# Editing a nanobody against Bifidobacterium CTP synthase

The target was a Bifidobacterium protein identified as CTP synthase; the sequence used may represent only one domain.

Target sequence: MTAAAVYGINTATRHMDLIHIRTIDNRHVHDYGKVRHHHIRDDRFEMVDGVRVTPLPRTVFDCARKQSFPDALAVIEAVLRERVMSKDELERCFESLPGWNKDVALRALAPATGDTENGGEAYALGVMLEERFAMPLLQEPIVDPYNACTVYRVDFAWRDEHGGLIVAELDGRVKYKDRSMFRNGNLSETIIAEKEREERIRLVVKGMVRFSFREALERAQLVRKLESIGVPRSM

Starting nanobody (VHH, 117 residues): QVQLVESGGGLVQAGDSLRLSCAASGRTYLLYTMGWFRQAPGKERERVASINLLGGSTDYADSVKGRFTISRDNAKRTLYLQMNTLKPEDTAVYYCAALTFSGKLYWGQGTQVTVSS

The target site comprised a helical region bearing Glu91, Leu106 and Arg107, a helix end and loop spanning Leu129 to Phe133, and the C-terminal Ser234 and Met235. All three binder CDRs reached it, along with some framework residues. Numbering is sequential along each chain, with no antibody scheme applied.

No binder was made or assayed, and all structures and outcomes were computed. Each round modified the best design so far and was compared with it. Edited positions always belong to the binder.

## Round 1: L31W and D59E

Leu31 in CDR1 hydrogen-bonded through its backbone to target Arg107, and Asp59 in CDR2 only grazed target Arg132. Predicted binding was essentially unchanged, and the starting design was retained. Trp31 kept the backbone bond, which needs no particular side chain. The longer Glu59 formed a salt bridge with Arg132, without evident net benefit.

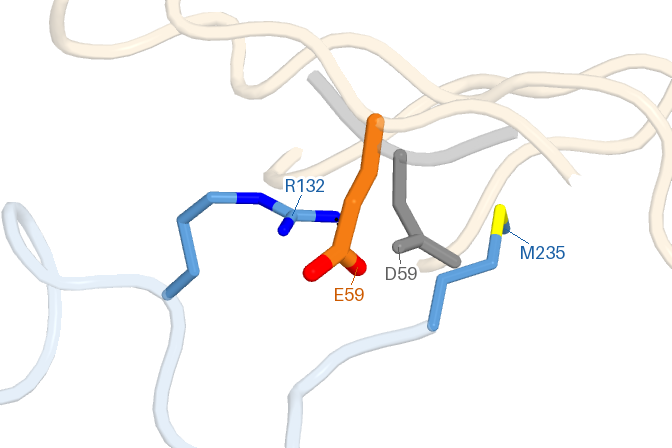
D59E beside target Arg132 and Met235, with the old side chain gray, the new one orange and target residues blue, as in all close-ups. Here and below, any dashes link polar atoms that lie close in one sampled model; the discussion ignores those that don't recur across predictions.

## Round 2: L30R and L54I

Leu30 in CDR1 made marginal contact with target Ala110, while Leu54 in CDR2 lay against target Phe69, Arg107, Leu129 and Glu130. The variant was a better predicted binder, and both edits were carried forward. Arg30 formed a salt bridge with target Glu91, and binder Tyr29 gained a hydrogen bond to target Glu95. Ile54 kept the old contacts except Leu129. Charge pairing plausibly contributed, although neither edit was tried alone.

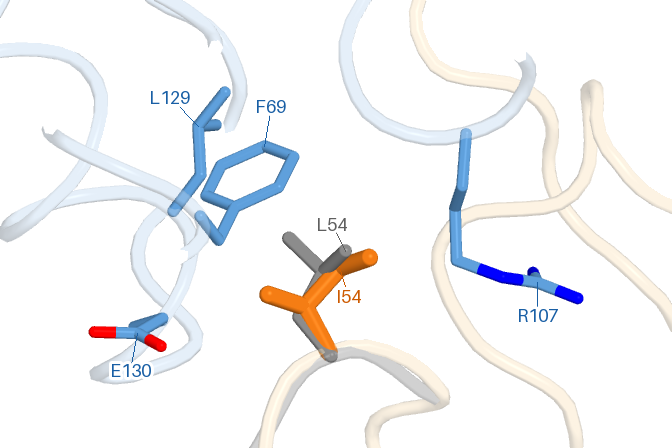
L54I among target Phe69, Arg107, Leu129 and Glu130.

## Round 3: Y32R and N52S

Tyr32 in CDR1 rested on target Leu129 and Ser234 and hydrogen-bonded to the backbone of Leu129 and Phe133. Asn52 in CDR2 bonded to the backbone of target Leu129 and Glu130 and lay against Arg132. The modelled interface deteriorated sharply, and the edits were discarded. The binder shifted, leaving neither new residue a stable contact. Removing both residues' holds on the same stretch of backbone probably unseated it.

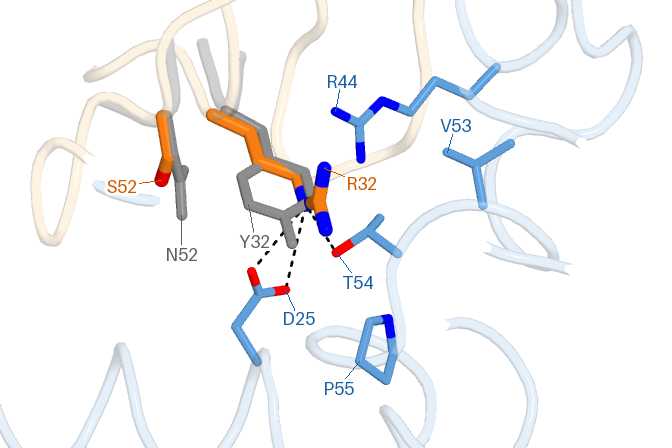
Y32R and N52S, with the earlier binder superposed on the new pose, near target Asp25, Arg44, Val53, Thr54 and Pro55.

## Round 4: R27K and G55S

Arg27 in CDR1 by now only brushed target Glu95, and Gly55 in CDR2 had no persistent contact. The pair was predicted to improve binding and joined the best design so far. Lys27 formed salt bridges with target Glu91 and Glu95. Ser55 hydrogen-bonded to the backbone of target Glu130, as binder Asn52 lost its bond there. A better-placed positive charge, the added hydroxyl or both could explain the gain.

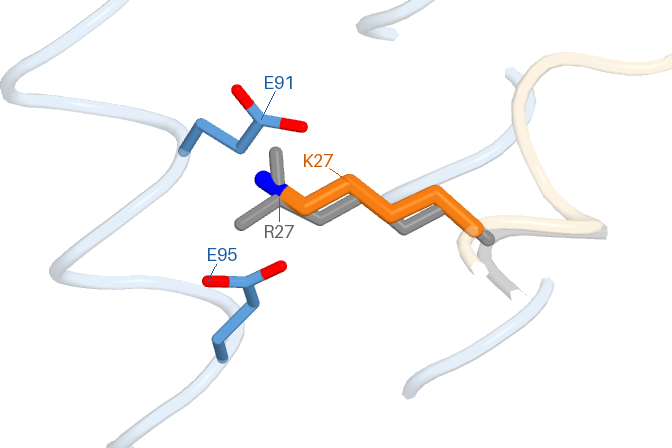
R27K beside target Glu91 and Glu95.

## Round 5: Y32R and A97D

Tyr32 contacted target Leu129, Ser234 and the Phe133 backbone, while Ala97 in CDR3 lay at the edge of target Met235. This variant was a much poorer predicted binder and was dropped. Arg32 reproduced the tyrosine's contacts and added hydrogen bonds, but Asp97 made no stable contact, and binder Thr33 and Phe37 lost their grip on the target's C-terminus. Charge beside a hydrophobic methionine may have been costly, though Arg32 could share the blame.

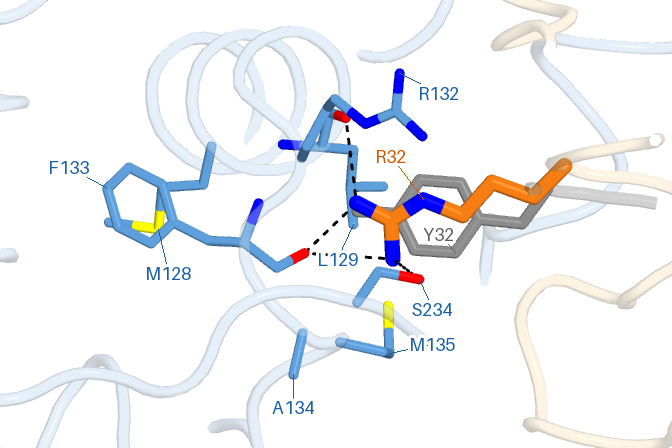
Y32R beside target Met128, Leu129, Arg132 to Met135 and Ser234.

## Round 6: Y29V and R30N

In CDR1, Tyr29 hydrogen-bonded to target Glu91 and Glu95 and leaned on Leu106, while Arg30 paired with Glu91. The edits were expected to hurt binding severely and were rejected. The binder moved, neither replacement held the target, and Lys27 lost its bridge to target Glu95. The shorter, uncharged side chains probably could not anchor CDR1 to the acidic patch.

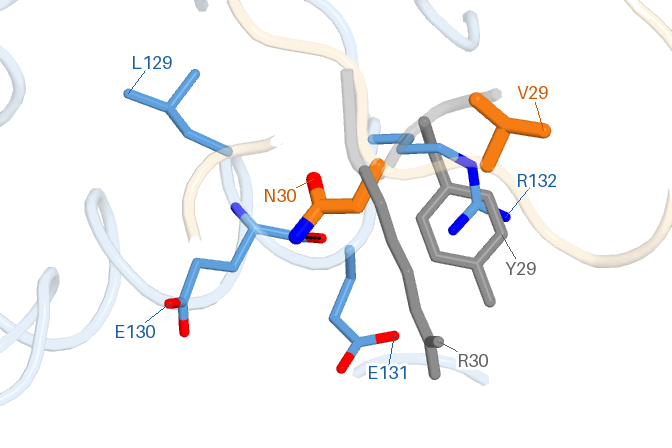
Y29V and R30N, with the earlier binder superposed on the new pose, near target Leu129 to Arg132.

## Round 7: Y32F and I54T

Tyr32 combined packing with a hydrogen bond to the backbone of target Phe133, and Ile54 sat against target Phe69, Leu129 and Glu130. The modelled interface deteriorated, so neither edit was kept. Phe32 preserved the packing but, lacking a hydroxyl, lost the bond. Thr54 touched Phe69 and Arg107 but no longer Leu129 or Glu130. Either the missing hydroxyl or the smaller, more polar residue at 54 could account for the decline.

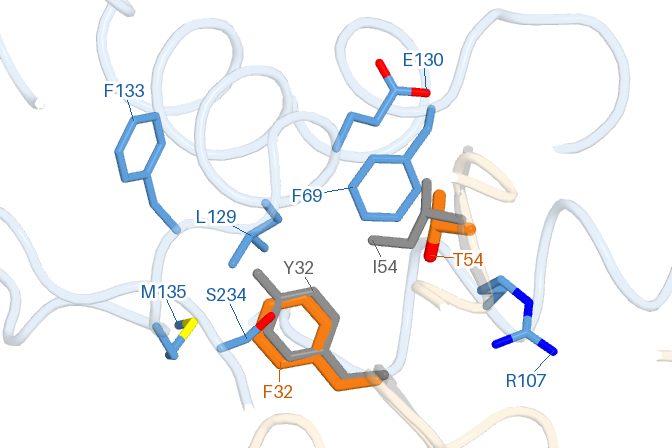
Y32F and I54T among target Phe69, Arg107, Leu129, Glu130, Phe133, Met135 and Ser234.

## Round 8: S57E and D59F

In CDR2, Ser57 and Asp59 both lay against target Arg132, with Asp59 now forming a salt bridge to it. The combination was predicted to be very harmful and was set aside. Glu57 still touched Arg132 but brought its negative charge close to target Glu131, while Phe59 scarcely reached the arginine. Repulsion was a plausible cause, possibly compounded by the lost bridge.

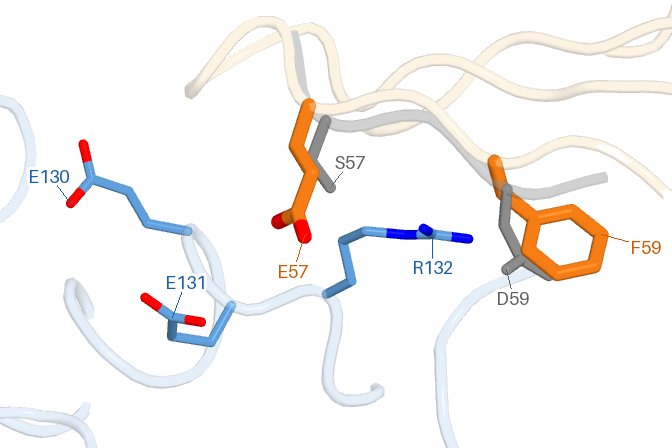
S57E and D59F beside target Glu130, Glu131 and Arg132.

## Round 9: I54T and F101L

Ile54 contacted target Phe69, Leu129 and Glu130, and Phe101 in CDR3 spread across target Arg107, Ala110, Pro111 and Leu129. Predicted binding was greatly impaired, and the best design so far stood. No reliable placement emerged, so new contacts could not be assigned. Both edits shrank nonpolar side chains around Leu129, which may have left that surface poorly covered.

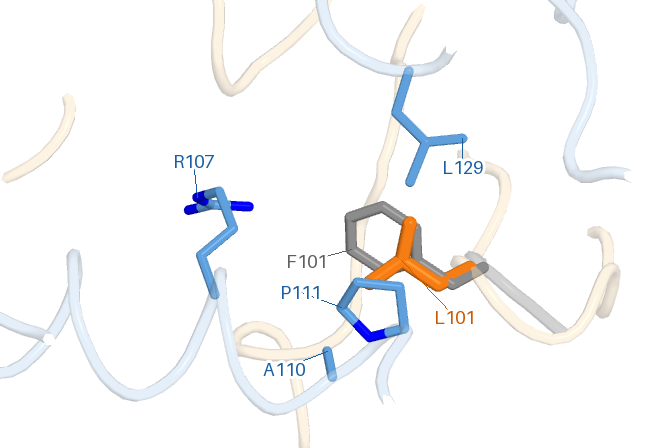
F101L, with the variant superposed on the earlier design's pose, near target Arg107, Ala110, Pro111 and Leu129.

## Round 10: Y29V and L99V

Tyr29 linked target Glu91, Glu95 and Leu106, while Leu99 in CDR3 rested on target Ser234. A far poorer predicted binder resulted, and it was discarded. Its position on the target was too uncertain to interpret. Valine lacks both the reach and the hydroxyl of Tyr29, a likely liability, but L99V may also have contributed.

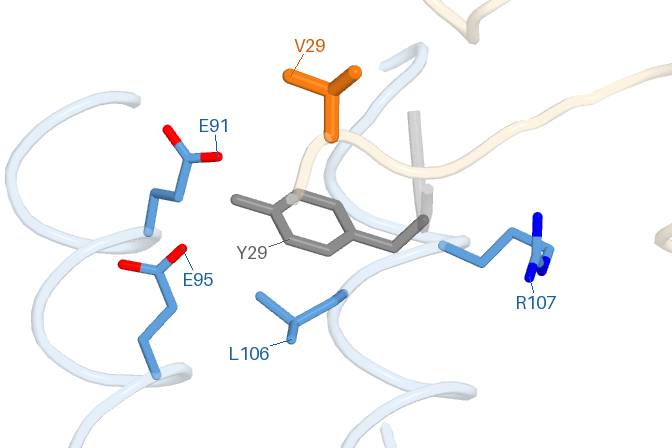
Y29V, with the variant superposed on the earlier design's pose, near target Glu91, Glu95, Leu106 and Arg107.

## Round 11: R30N and G35M

Arg30 formed a salt bridge with target Glu91, and Gly35 in CDR1 was barely within reach of target Met235. These edits were predicted to impair binding and were not retained. Asn30 only skimmed target Ala110, and the bridge from binder Lys27 to target Glu95 also disappeared. Met35 met Met235, but binder Thr33 and Phe37 lost contact with it. The added bulk may merely have displaced existing packing while the charge pairing weakened.

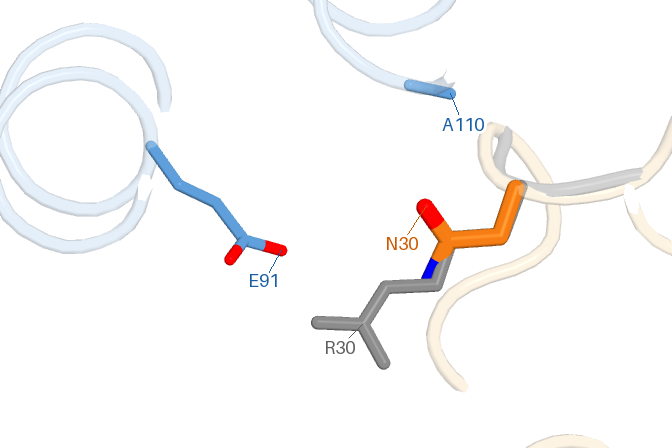
R30N near target Glu91 and Ala110.

## Round 12: R30S and L105D

Arg30 paired with target Glu91, and Leu105 in CDR3 lightly touched target Met235. The modelled interface deteriorated, and both edits were dropped. Ser30 just reached target Ala110, and Asp105 had no lasting partner. Binder Lys27 again lost Glu95, and Asp59 lost its bridge to target Arg132. The parallel with round 11 suggested that Arg30 helped hold CDR1 against the glutamates.

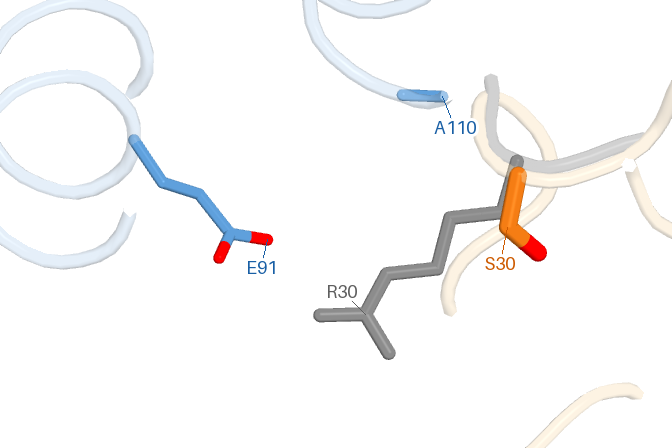
R30S near target Glu91 and Ala110.

## Round 13: Y32I and S50R

Tyr32 engaged target Leu129, Phe133 and Ser234, while Ser50 in CDR2 lay against target Met235. The pair was expected to hurt binding considerably and was rejected. Ile32 retained only Leu129. Arg50 hydrogen-bonded to the backbone of Ser234 and Met235, but binder Asp59 parted from target Arg132. The new bonds apparently could not offset losing the tyrosine, adding a positive charge near Arg132, or both.

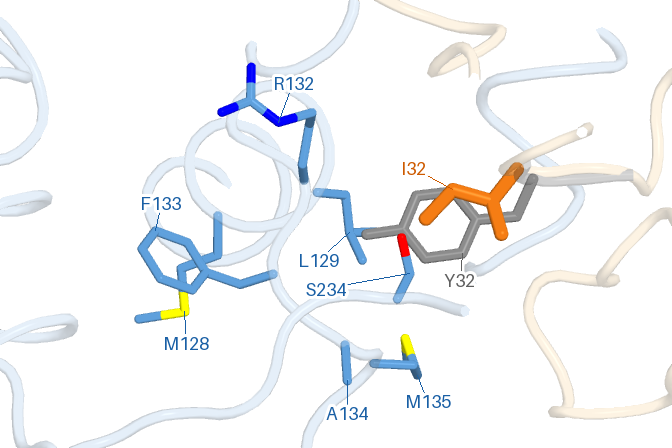
Y32I beside target Met128, Leu129, Arg132 to Met135 and Ser234.

## Round 14: Y29L and N52R

Tyr29 bonded to target Glu91 and Glu95, and Asn52 bonded to the backbone of target Leu129 while touching Arg132. Predicted binding fell steeply, and the variant was abandoned. It could not be placed with confidence. Leucine has no side-chain donor for the glutamates, and Arg52 would put a bulky positive group beside Arg132, so either edit could have been responsible.

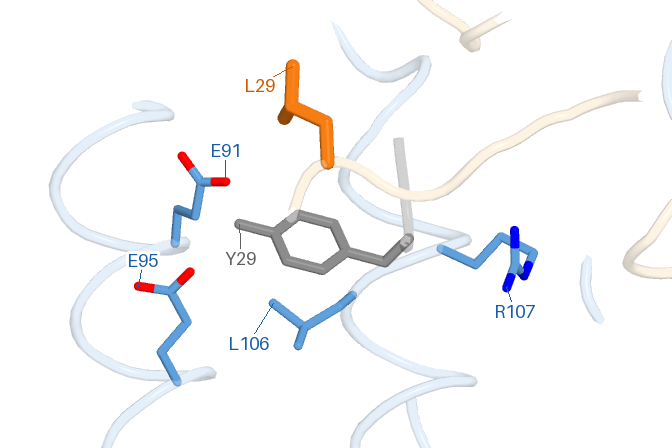
Y29L, with the variant superposed on the earlier design's pose, near target Glu91, Glu95, Leu106 and Arg107.

## Round 15: S50T and S57G

Ser50 touched target Met235, and Ser57 touched target Arg132. Together the edits were predicted to be harmless, but they offered no advantage and were not kept. Thr50 maintained the methionine contact, Gly57 barely met Arg132, and binder Asp59 lost its salt bridge. That bridge therefore appeared dispensable, which pointed toward repulsion or added bulk as the problem in round 8.

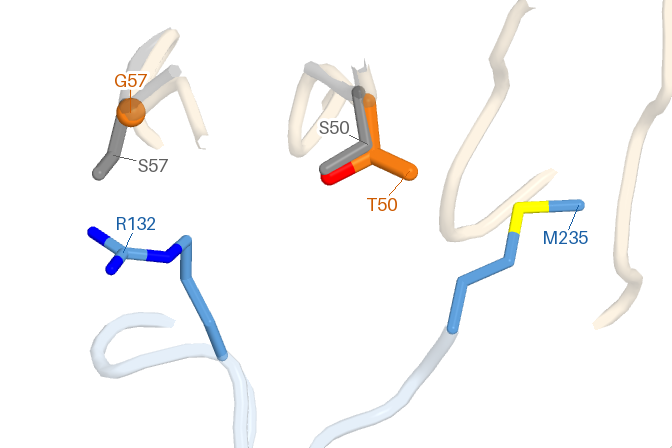
S50T and S57G near target Arg132 and Met235.

## Round 16: Y29S and L105V

Tyr29 spanned target Glu91, Glu95 and Leu106, whereas Leu105 was peripheral to target Met235. The variant was a poorer predicted binder and went no further. Ser29 kept only Leu106, Val105 had no stable contact, and binder Ser57 and Asp59 withdrew from target Arg132. A hydroxyl alone seemed insufficient at 29, presumably because serine was too short to reach the glutamates.

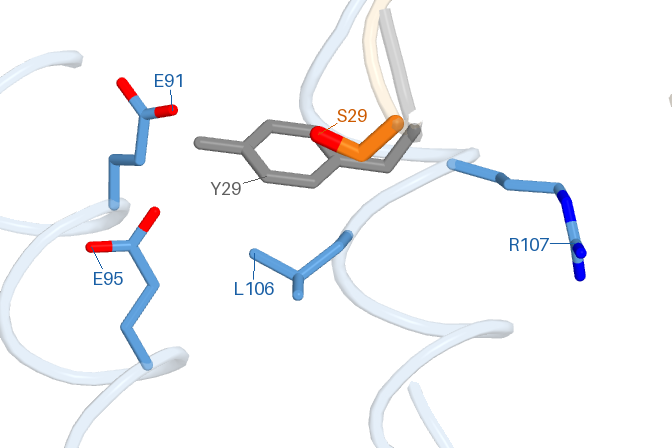
Y29S near target Glu91, Glu95, Leu106 and Arg107.

## Round 17: L99E and T100D

In CDR3, Leu99 lay against target Ser234, and Thr100 had no persistent contact. The modelled interface improved, and both edits were adopted. Glu99 packed against target Met235 and hydrogen-bonded to its backbone. Binder Ser50 also gained a bond to that backbone, and Ser57 exchanged packing for hydrogen bonds with target Arg132. This polar network may explain the gain. Asp100 made no stable contact, so any role it played remained unexplained.

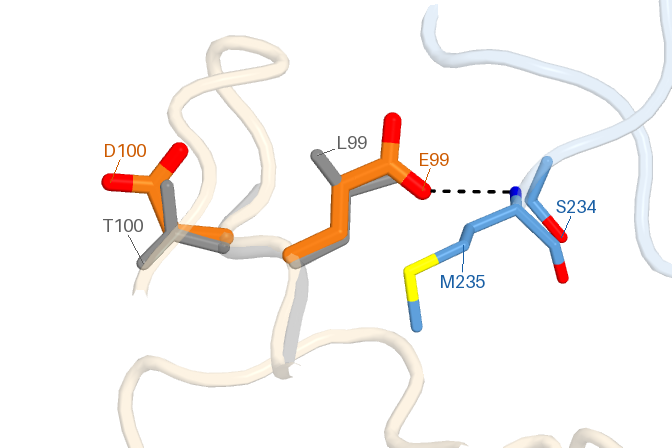
L99E and T100D beside target Ser234 and Met235.

## The final design

The best design overall carried R27K, L30R, L54I, G55S, L99E and T100D. It was a far better predicted binder than the starting nanobody, and its interface was modelled with confidence.

Final sequence: QVQLVESGGGLVQAGDSLRLSCAASGKTYRLYTMGWFRQAPGKERERVASINLISGSTDYADSVKGRFTISRDNAKRTLYLQMNTLKPEDTAVYYCAAEDFSGKLYWGQGTQVTVSS

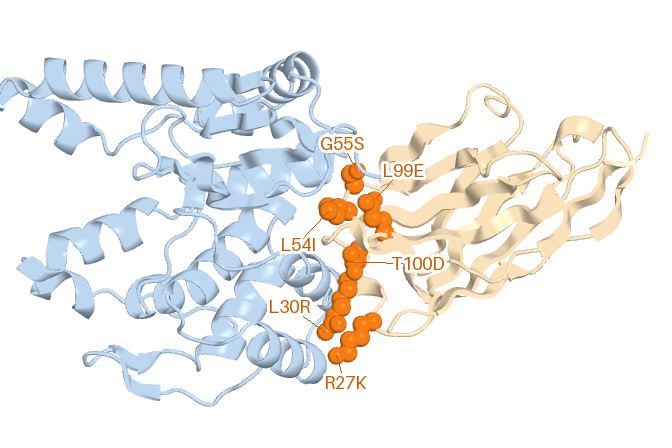
The final complex, with the target pale blue, the binder pale orange and side chains differing from the start shown as orange spheres.

## What the predictions favored

Because edits came in pairs, the preferences at individual positions were inferences. Against target Glu91 and Glu95, the predictions favored long, positive side chains at binder positions 27 and 30, with tyrosine at 29 supplying both reach and a hydrogen-bond donor.

Around target Leu129, they favored binder Tyr32 for combined packing and backbone bonding, with nonpolar bulk from Ile54 and Phe101. Small polar residues, namely binder Ser50, Asn52, Ser55 and Ser57, suited the target's backbone and Arg132, although 50 and 57 tolerated small substitutes. Target Met235 was best served by packing from binder Thr33, Phe37 and Ala97, together with a backbone bond from Glu99.

Every variant that replaced binder Tyr29, Arg30, Tyr32, Asn52 or Phe101 was a poorer predicted binder. The predictions also argued against threonine at 54, an acid at 57 near target Glu131, arginine at 50 or 52 near target Arg132, and methionine at 35 or aspartate at 97 or 105 beside target Met235.